# Designing a minibinder for a DUF1330 domain-containing protein

Target, a DUF1330 domain-containing protein: MKGYWIVLGQDVTDQVAQKQYVELWAPIAEKYQAKLKLLDASVALKESLGTRRVMAVEFPSYAAAKACYEEAAYQNAKEFAVRASKRELLIIEADLA

Starting binder: SKEEKRRRFKRALRELREAGFEFDEEEFDEDSDSGMVAALFYIVGNVQSAIANSGDEKALRKHRRAARKAADAYYN

All structures and binding effects here are computed, and none has been tested by experiment.

## The second helix and its flanks

Q: Binder loop residue E27 touches target K19. In the second helix, F41 sits among target V22, W25, L36, M55 and V57, and in the third, Y75 lies against target K35 and L36. If the binder acquires E27L, F41V and Y75W, which way does binding move?

A: Downward, the prediction says, and no reliable bound arrangement emerges. Valine may underfill the hydrophobic patch, though any of the changes could be responsible. The starting binder remains the current lead.

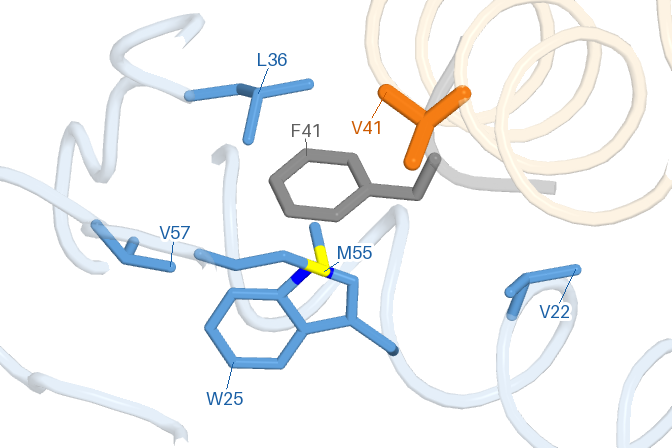
F41V overlaid on the earlier pose near target V22, W25 and L36, with the old side chain gray, the new orange and target residues blue. The close-ups each come from a single predicted structure, whose polar contacts are dashed; the text goes by what most predictions agree on, which may be fewer bonds.

Q: Binder V37 rests on target A26, while Q48 grazes target R53 and V54. Does a design with V37L and Q48E bind the target better or worse than the current lead?

A: Better, as modelled, and this design becomes the current lead. L37 still meets target A26, while E48 finds no lasting partner. Leucine's longer reach may help, but the contacts show no clear cause.

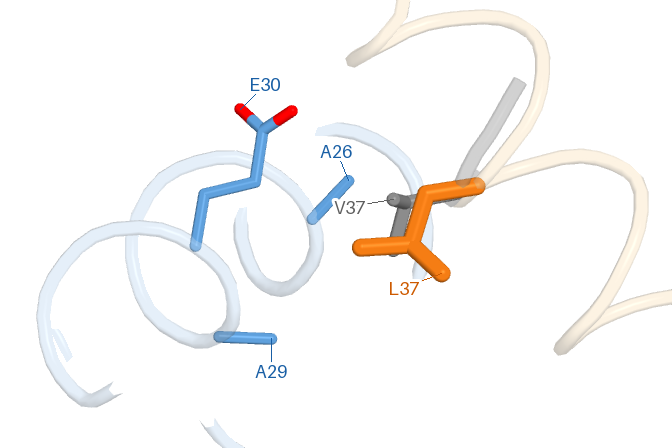
V37L beside target A26, A29 and E30.

Q: In the binder's third helix, R68 brushes target L39 and A71 has no regular contact. Is binding gained or reduced with R68F and A71V?

A: Greatly reduced in the prediction, with the binder's placement uncertain. Losing a positive charge near target D40 may matter, as may putting valine, a poor helix former, in place of alanine.

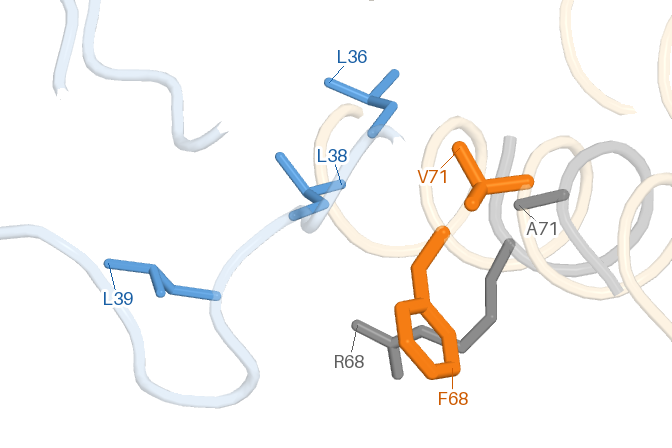
R68F and A71V near target L36, L38 and L39.

Q: Binder E27 touches target K19, and L37 covers target A26. Suppose we introduce E27D and L37R. What happens to binding?

A: It is expected to weaken sharply, and no dependable complex appears. Arginine plausibly suits the small nonpolar spot at target A26 poorly.

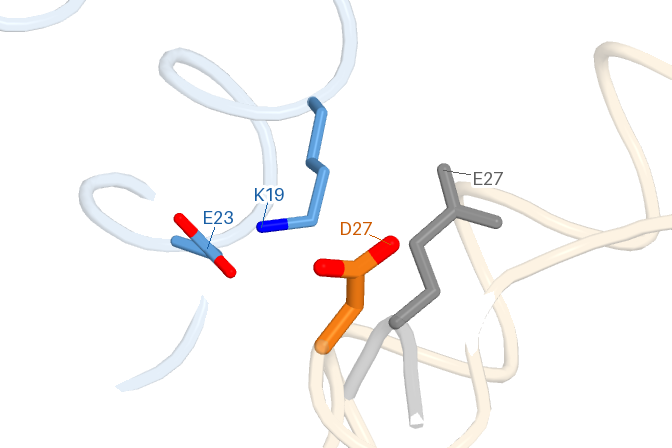
E27D overlaid on the earlier pose, with target K19 and E23.

Q: Binder S34 skims target A26, P27 and E30, and R64 skims target S42. Binder Y75 lies on target K35 and L36, hydrogen bonding to the latter's backbone. Where do S34Y, R64Y and Y75I take binding?

A: Far downward, by prediction, leaving no trustworthy contacts to inspect. Isoleucine cannot supply tyrosine's hydrogen bond, and the new rings may crowd the edges.

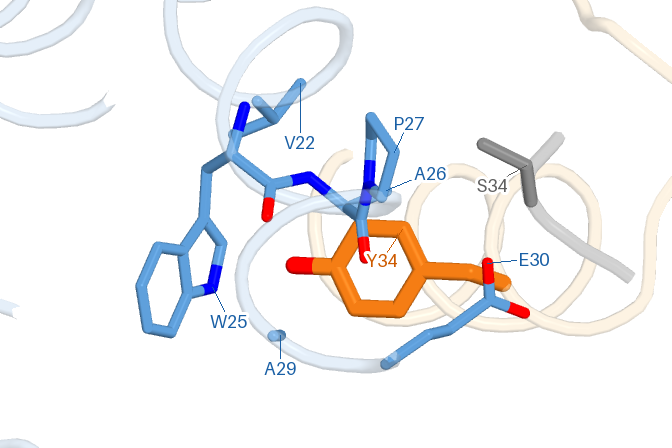
S34Y overlaid on the earlier pose, with target A26, P27 and E30.

## Around binder positions 41 and 45

Q: Binder F41 contacts target W25, L36 and M55, while N53 hydrogen bonds to target D11 and R52. Is a design with F41I and N53W better or worse than the current lead?

A: Far worse in computed binding, with no convincing placement. Removing the central ring and replacing a small polar group with a bulky one could each be costly.

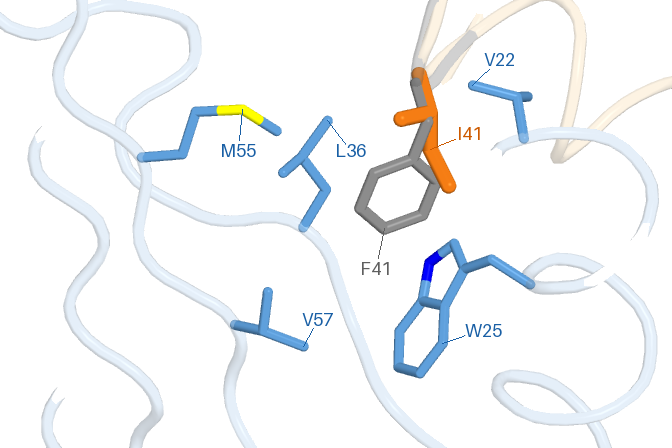
F41I among target V22, W25, L36, M55 and V57.

Q: Binder F41 occupies that same patch, and A67 has no consistent partner. Do we gain or lose binding with F41Y and A67L?

A: We gain, in the model, and both changes enter the current lead. Y41 keeps the patch and adds target V22, while L67 reaches target L39. Broader nonpolar contact at either site may explain it.

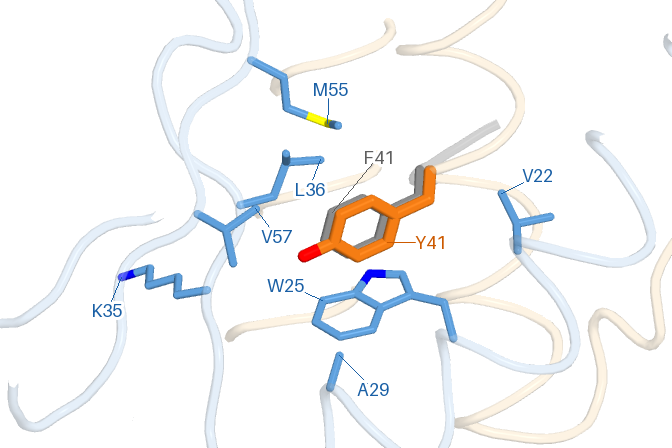
F41Y among target V22, W25, L36 and M55.

Q: Binder E27 holds target K19, S34 lightly meets target A26, P27 and E30, and G45 hardly reaches target V12, Q18 and R53. What happens if we introduce E27D, S34D and G45S?

A: Predicted binding changes little, so the current lead stays. S45 hydrogen bonds to target Q18, but D27 loses a backbone hydrogen bond to target K19, and D34 brings negative charge near target E30. These effects may cancel.

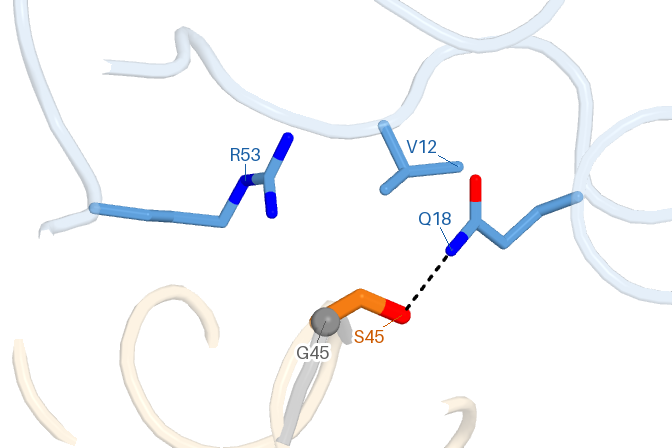
G45S beside target V12, Q18 and R53.

Q: Binder E27 and G45 start from those same contacts, and L60 has no stable one. With E27D, G45S and L60A, which direction does binding take?

A: Upward, the model suggests, making this the current lead. S45 again bonds to target Q18, and D27 keeps the backbone bond to target K19. The advantage over the previous design could come from omitting S34D or from adding L60A.

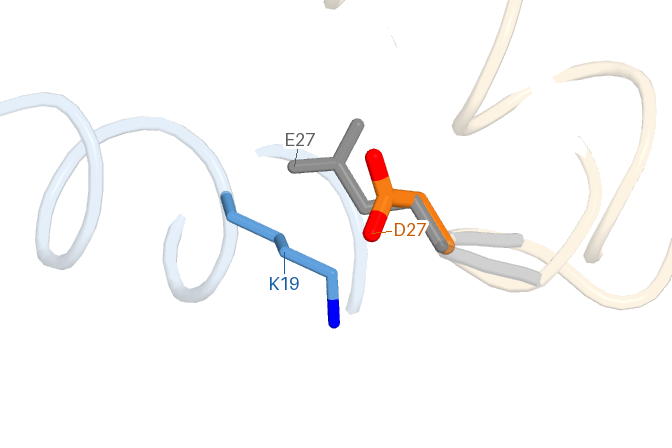
E27D beside target K19.

Q: Binder L40 leans on target L36, A52 has a backbone hydrogen bond with target R52, and R64 contacts target D40 and A41. With L40K, A52K and R64K, does the binder hold the target more or less tightly than the current lead does?

A: Much less tightly, according to the prediction, and the binder finds no definite position. A charged lysine against the hydrophobic target L36 is one likely difficulty.

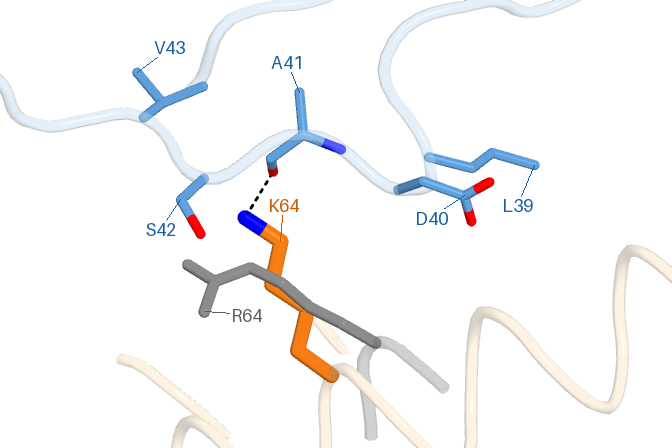
R64K near target L39, D40, A41 and S42.

Q: Binder D33 sits near the like-charged target E30, Y41 fills the hydrophobic patch, and S45 bonds to target Q18. Is binding gained or reduced with D33H, Y41M and S45Q?

A: Heavily reduced, by computation. Yet H33 bonds to target E30, and M41 and Q45 keep their predecessors' partners. Contacts disappear elsewhere, including binder N53's bond to target D11, so the flexible replacements may seat the helix less well.

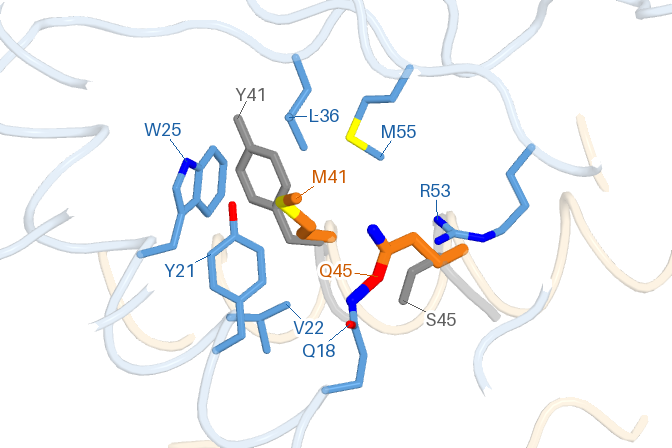
Y41M and S45Q with target Q18, V22, W25, L36 and M55.

Q: Binder D33 is near target E30, S34 has a backbone hydrogen bond with it, and Y41 remains in its patch. Suppose we make D33E, S34Q and Y41F. What follows?

A: Binding is predicted to weaken. Q34 bonds to target E30 and F41 keeps the patch, but binder L37 and Y74 lose their contacts with target E30. That exchange, or the missing tyrosine hydroxyl, may be the cost.

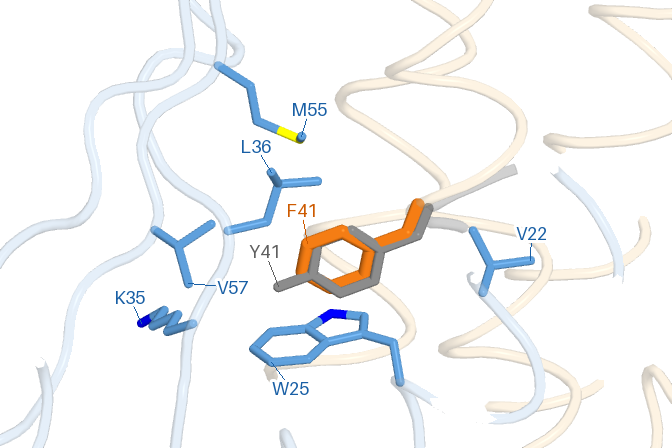
Y41F among target V22, W25, L36, M55 and V57.

## The loop and the helical face

Q: Binder loop residues F21 and E30 have no steady partners, and binder N46 hydrogen bonds to target Q15. If the current lead acquires F21L, E30L and N46E, where does binding go?

A: Upward, in the prediction, and this becomes the current lead. Neither leucine engages the target, and E46 only grazes target V12 and Q15. The benefit may be indirect, since binder S34 gains a hydrogen bond to target E30, and S45 gains one to target R53.

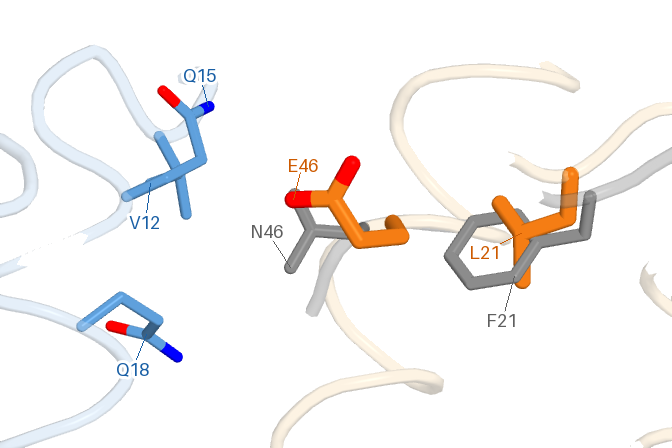
N46E and F21L, with target V12, Q15 and Q18.

Q: Binder F28 rests on target K19, E46 brushes target V12 and Q15, and L67 meets target L39. Is binding stronger or weaker after F28I, E46R and L67M?

A: Weaker, as modelled. R46 touches target Q15 and M67 retains target L39, but I28 loses contact, and binder S45 releases target Q18. New salt bridges from the loop to target K19 apparently do not compensate.

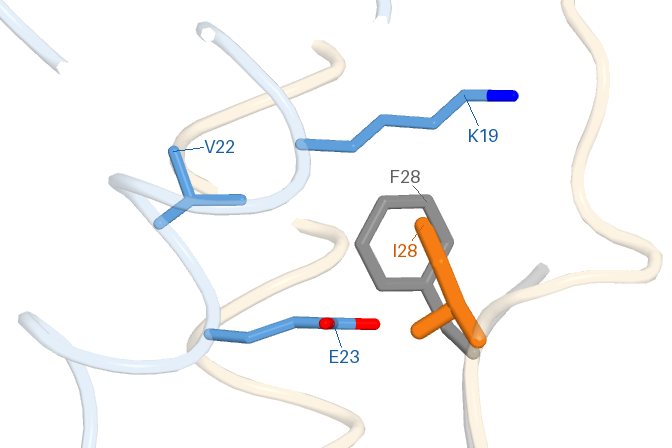
F28I near target K19, V22 and E23.

Q: Binder S34 bonds to target E30, S45 bonds to target Q18 and R53, and E48 lies along target R53. Do S34T, S45L and E48L add binding or reduce it?

A: They reduce predicted binding. T34 gains contacts and L48 keeps its partner, while L45 trades hydrogen bonds for packing against target Q18 and M55. Binder Y41 loses target M55, suggesting that leucine intrudes on the ring's space.

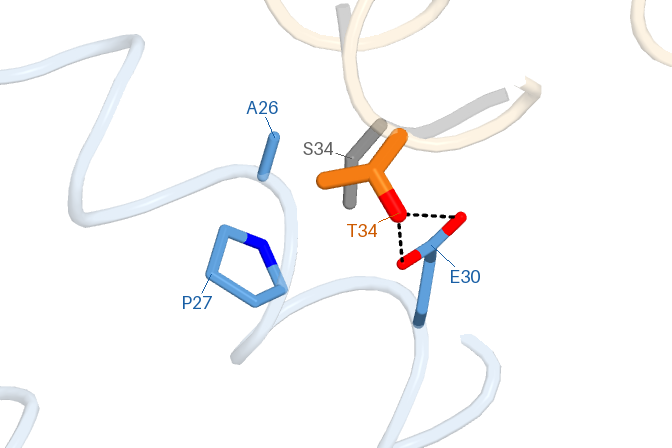
S34T beside target A26, P27 and E30.

Q: Binder F28 touches target K19, Y41 covers target V22, W25, L36 and M55, and N53 bonds to target R52. What would F28Y, Y41L and N53Q do?

A: Binding is expected to fall steeply. Y28 keeps target K19, but L41 swaps target M55 for A26, and Q53 has no lasting partner. Both the central ring and asparagine's exact reach may matter.

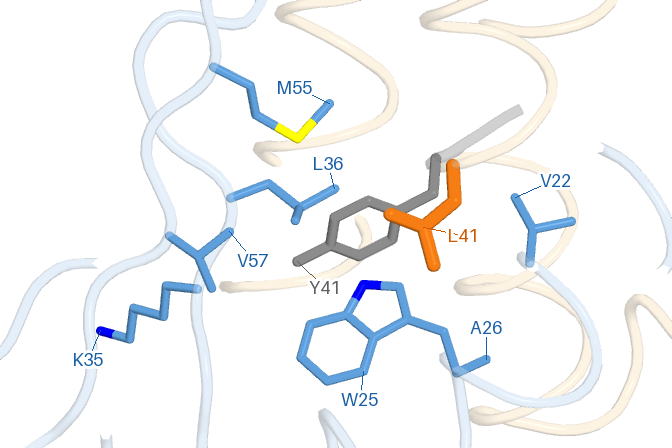
Y41L among target V22, W25, A26, L36 and M55.

Q: Binder S45 bonds to target Q18 and R53, L67 touches target L39, and R68 forms a salt bridge with target D40. Which way does binding move with S45G, L67V and R68P?

A: Downward, by prediction. The hydrogen bonds and salt bridge vanish, and V67 scarcely reaches target L39. Glycine and proline may also destabilize their helices.

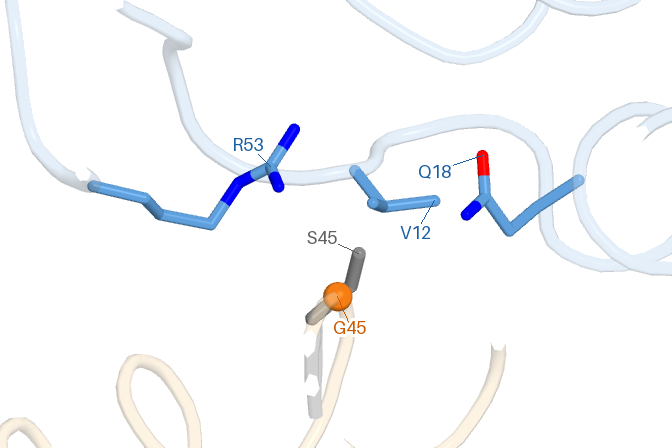
S45G beside target V12, Q18 and R53.

Q: Binder F28 lies against target K19, and Y74 hydrogen bonds to target E30. Does a design carrying F28Y and Y74E bind better or worse than the current lead?

A: Far worse, in the model. Y28 holds its contact, but E74 faces the negative target E30, and binder S34 and S45 lose their hydrogen bonds to the target. Charge repulsion is a plausible cause.

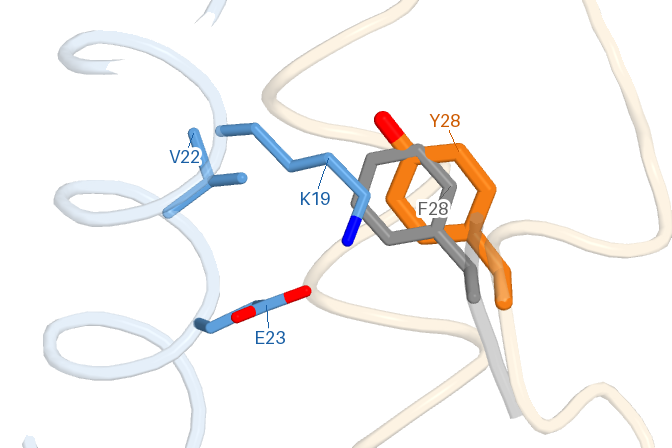
F28Y near target K19, V22 and E23.

Q: Binder R8, in the first helix, has no regular partner, F28 meets target K19, and A38 nestles against target V22 and E23. Is binding gained or reduced with R8K, F28Y and A38Y?

A: Sharply reduced, as computed, with no reliable complex. Tyrosine probably cannot fit where alanine sits, although F28Y appears only in designs that fare badly and may contribute.

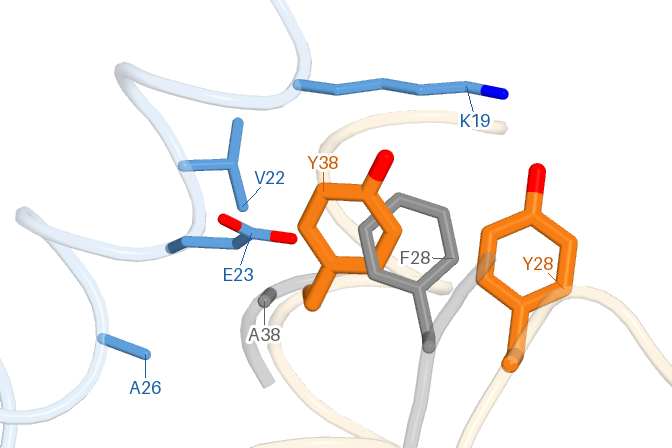
A38Y and F28Y near target K19, V22, E23 and A26.

## The whole interface

The best design carries F21L, E27D, E30L, V37L, F41Y, G45S, N46E, Q48E, L60A and A67L. It is predicted to bind far better than the starting binder, through a confidently modelled interface.

Its sequence: SKEEKRRRFKRALRELREAGLEFDEEDFDLDSDSGMLAALYYIVSEVESAIANSGDEKAARKHRRALRKAADAYYN

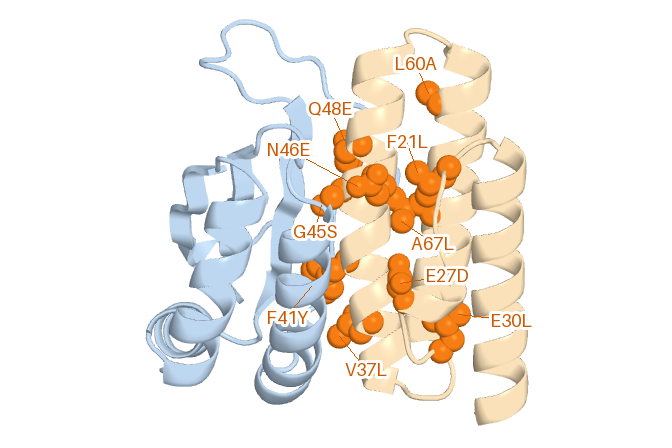
The final complex, with the target pale blue, the binder pale orange and side chains that differ from the start as orange spheres.

The predictions favor a second helix centered on an aromatic residue at binder position 41, probably best as tyrosine, against target V22, W25, L36 and M55. Binder L37, L40 and Y42 extend the packing, with a small alanine at 38. Compact polar groups supply hydrogen bonds: binder S34 to target E30, S45 to target Q18 and R53, S49 to target D11, and N53 to target R52.

On one flank, the models favor binder D27 and F28 against target K19. On the other, they favor binder L67 on target L39, arginines at 64 and 68 near target D40, and tyrosines at 74 and 75 bonding to target E30 and the target L36 backbone.

Because the changes come in groups, each individual preference is an inference. Taken together, the predictions argue against nonaromatic residues at binder position 41, positive charges at 37 and 40, bulk at 38, 45 and 53, proline in the third helix, and more negative charge facing target E30.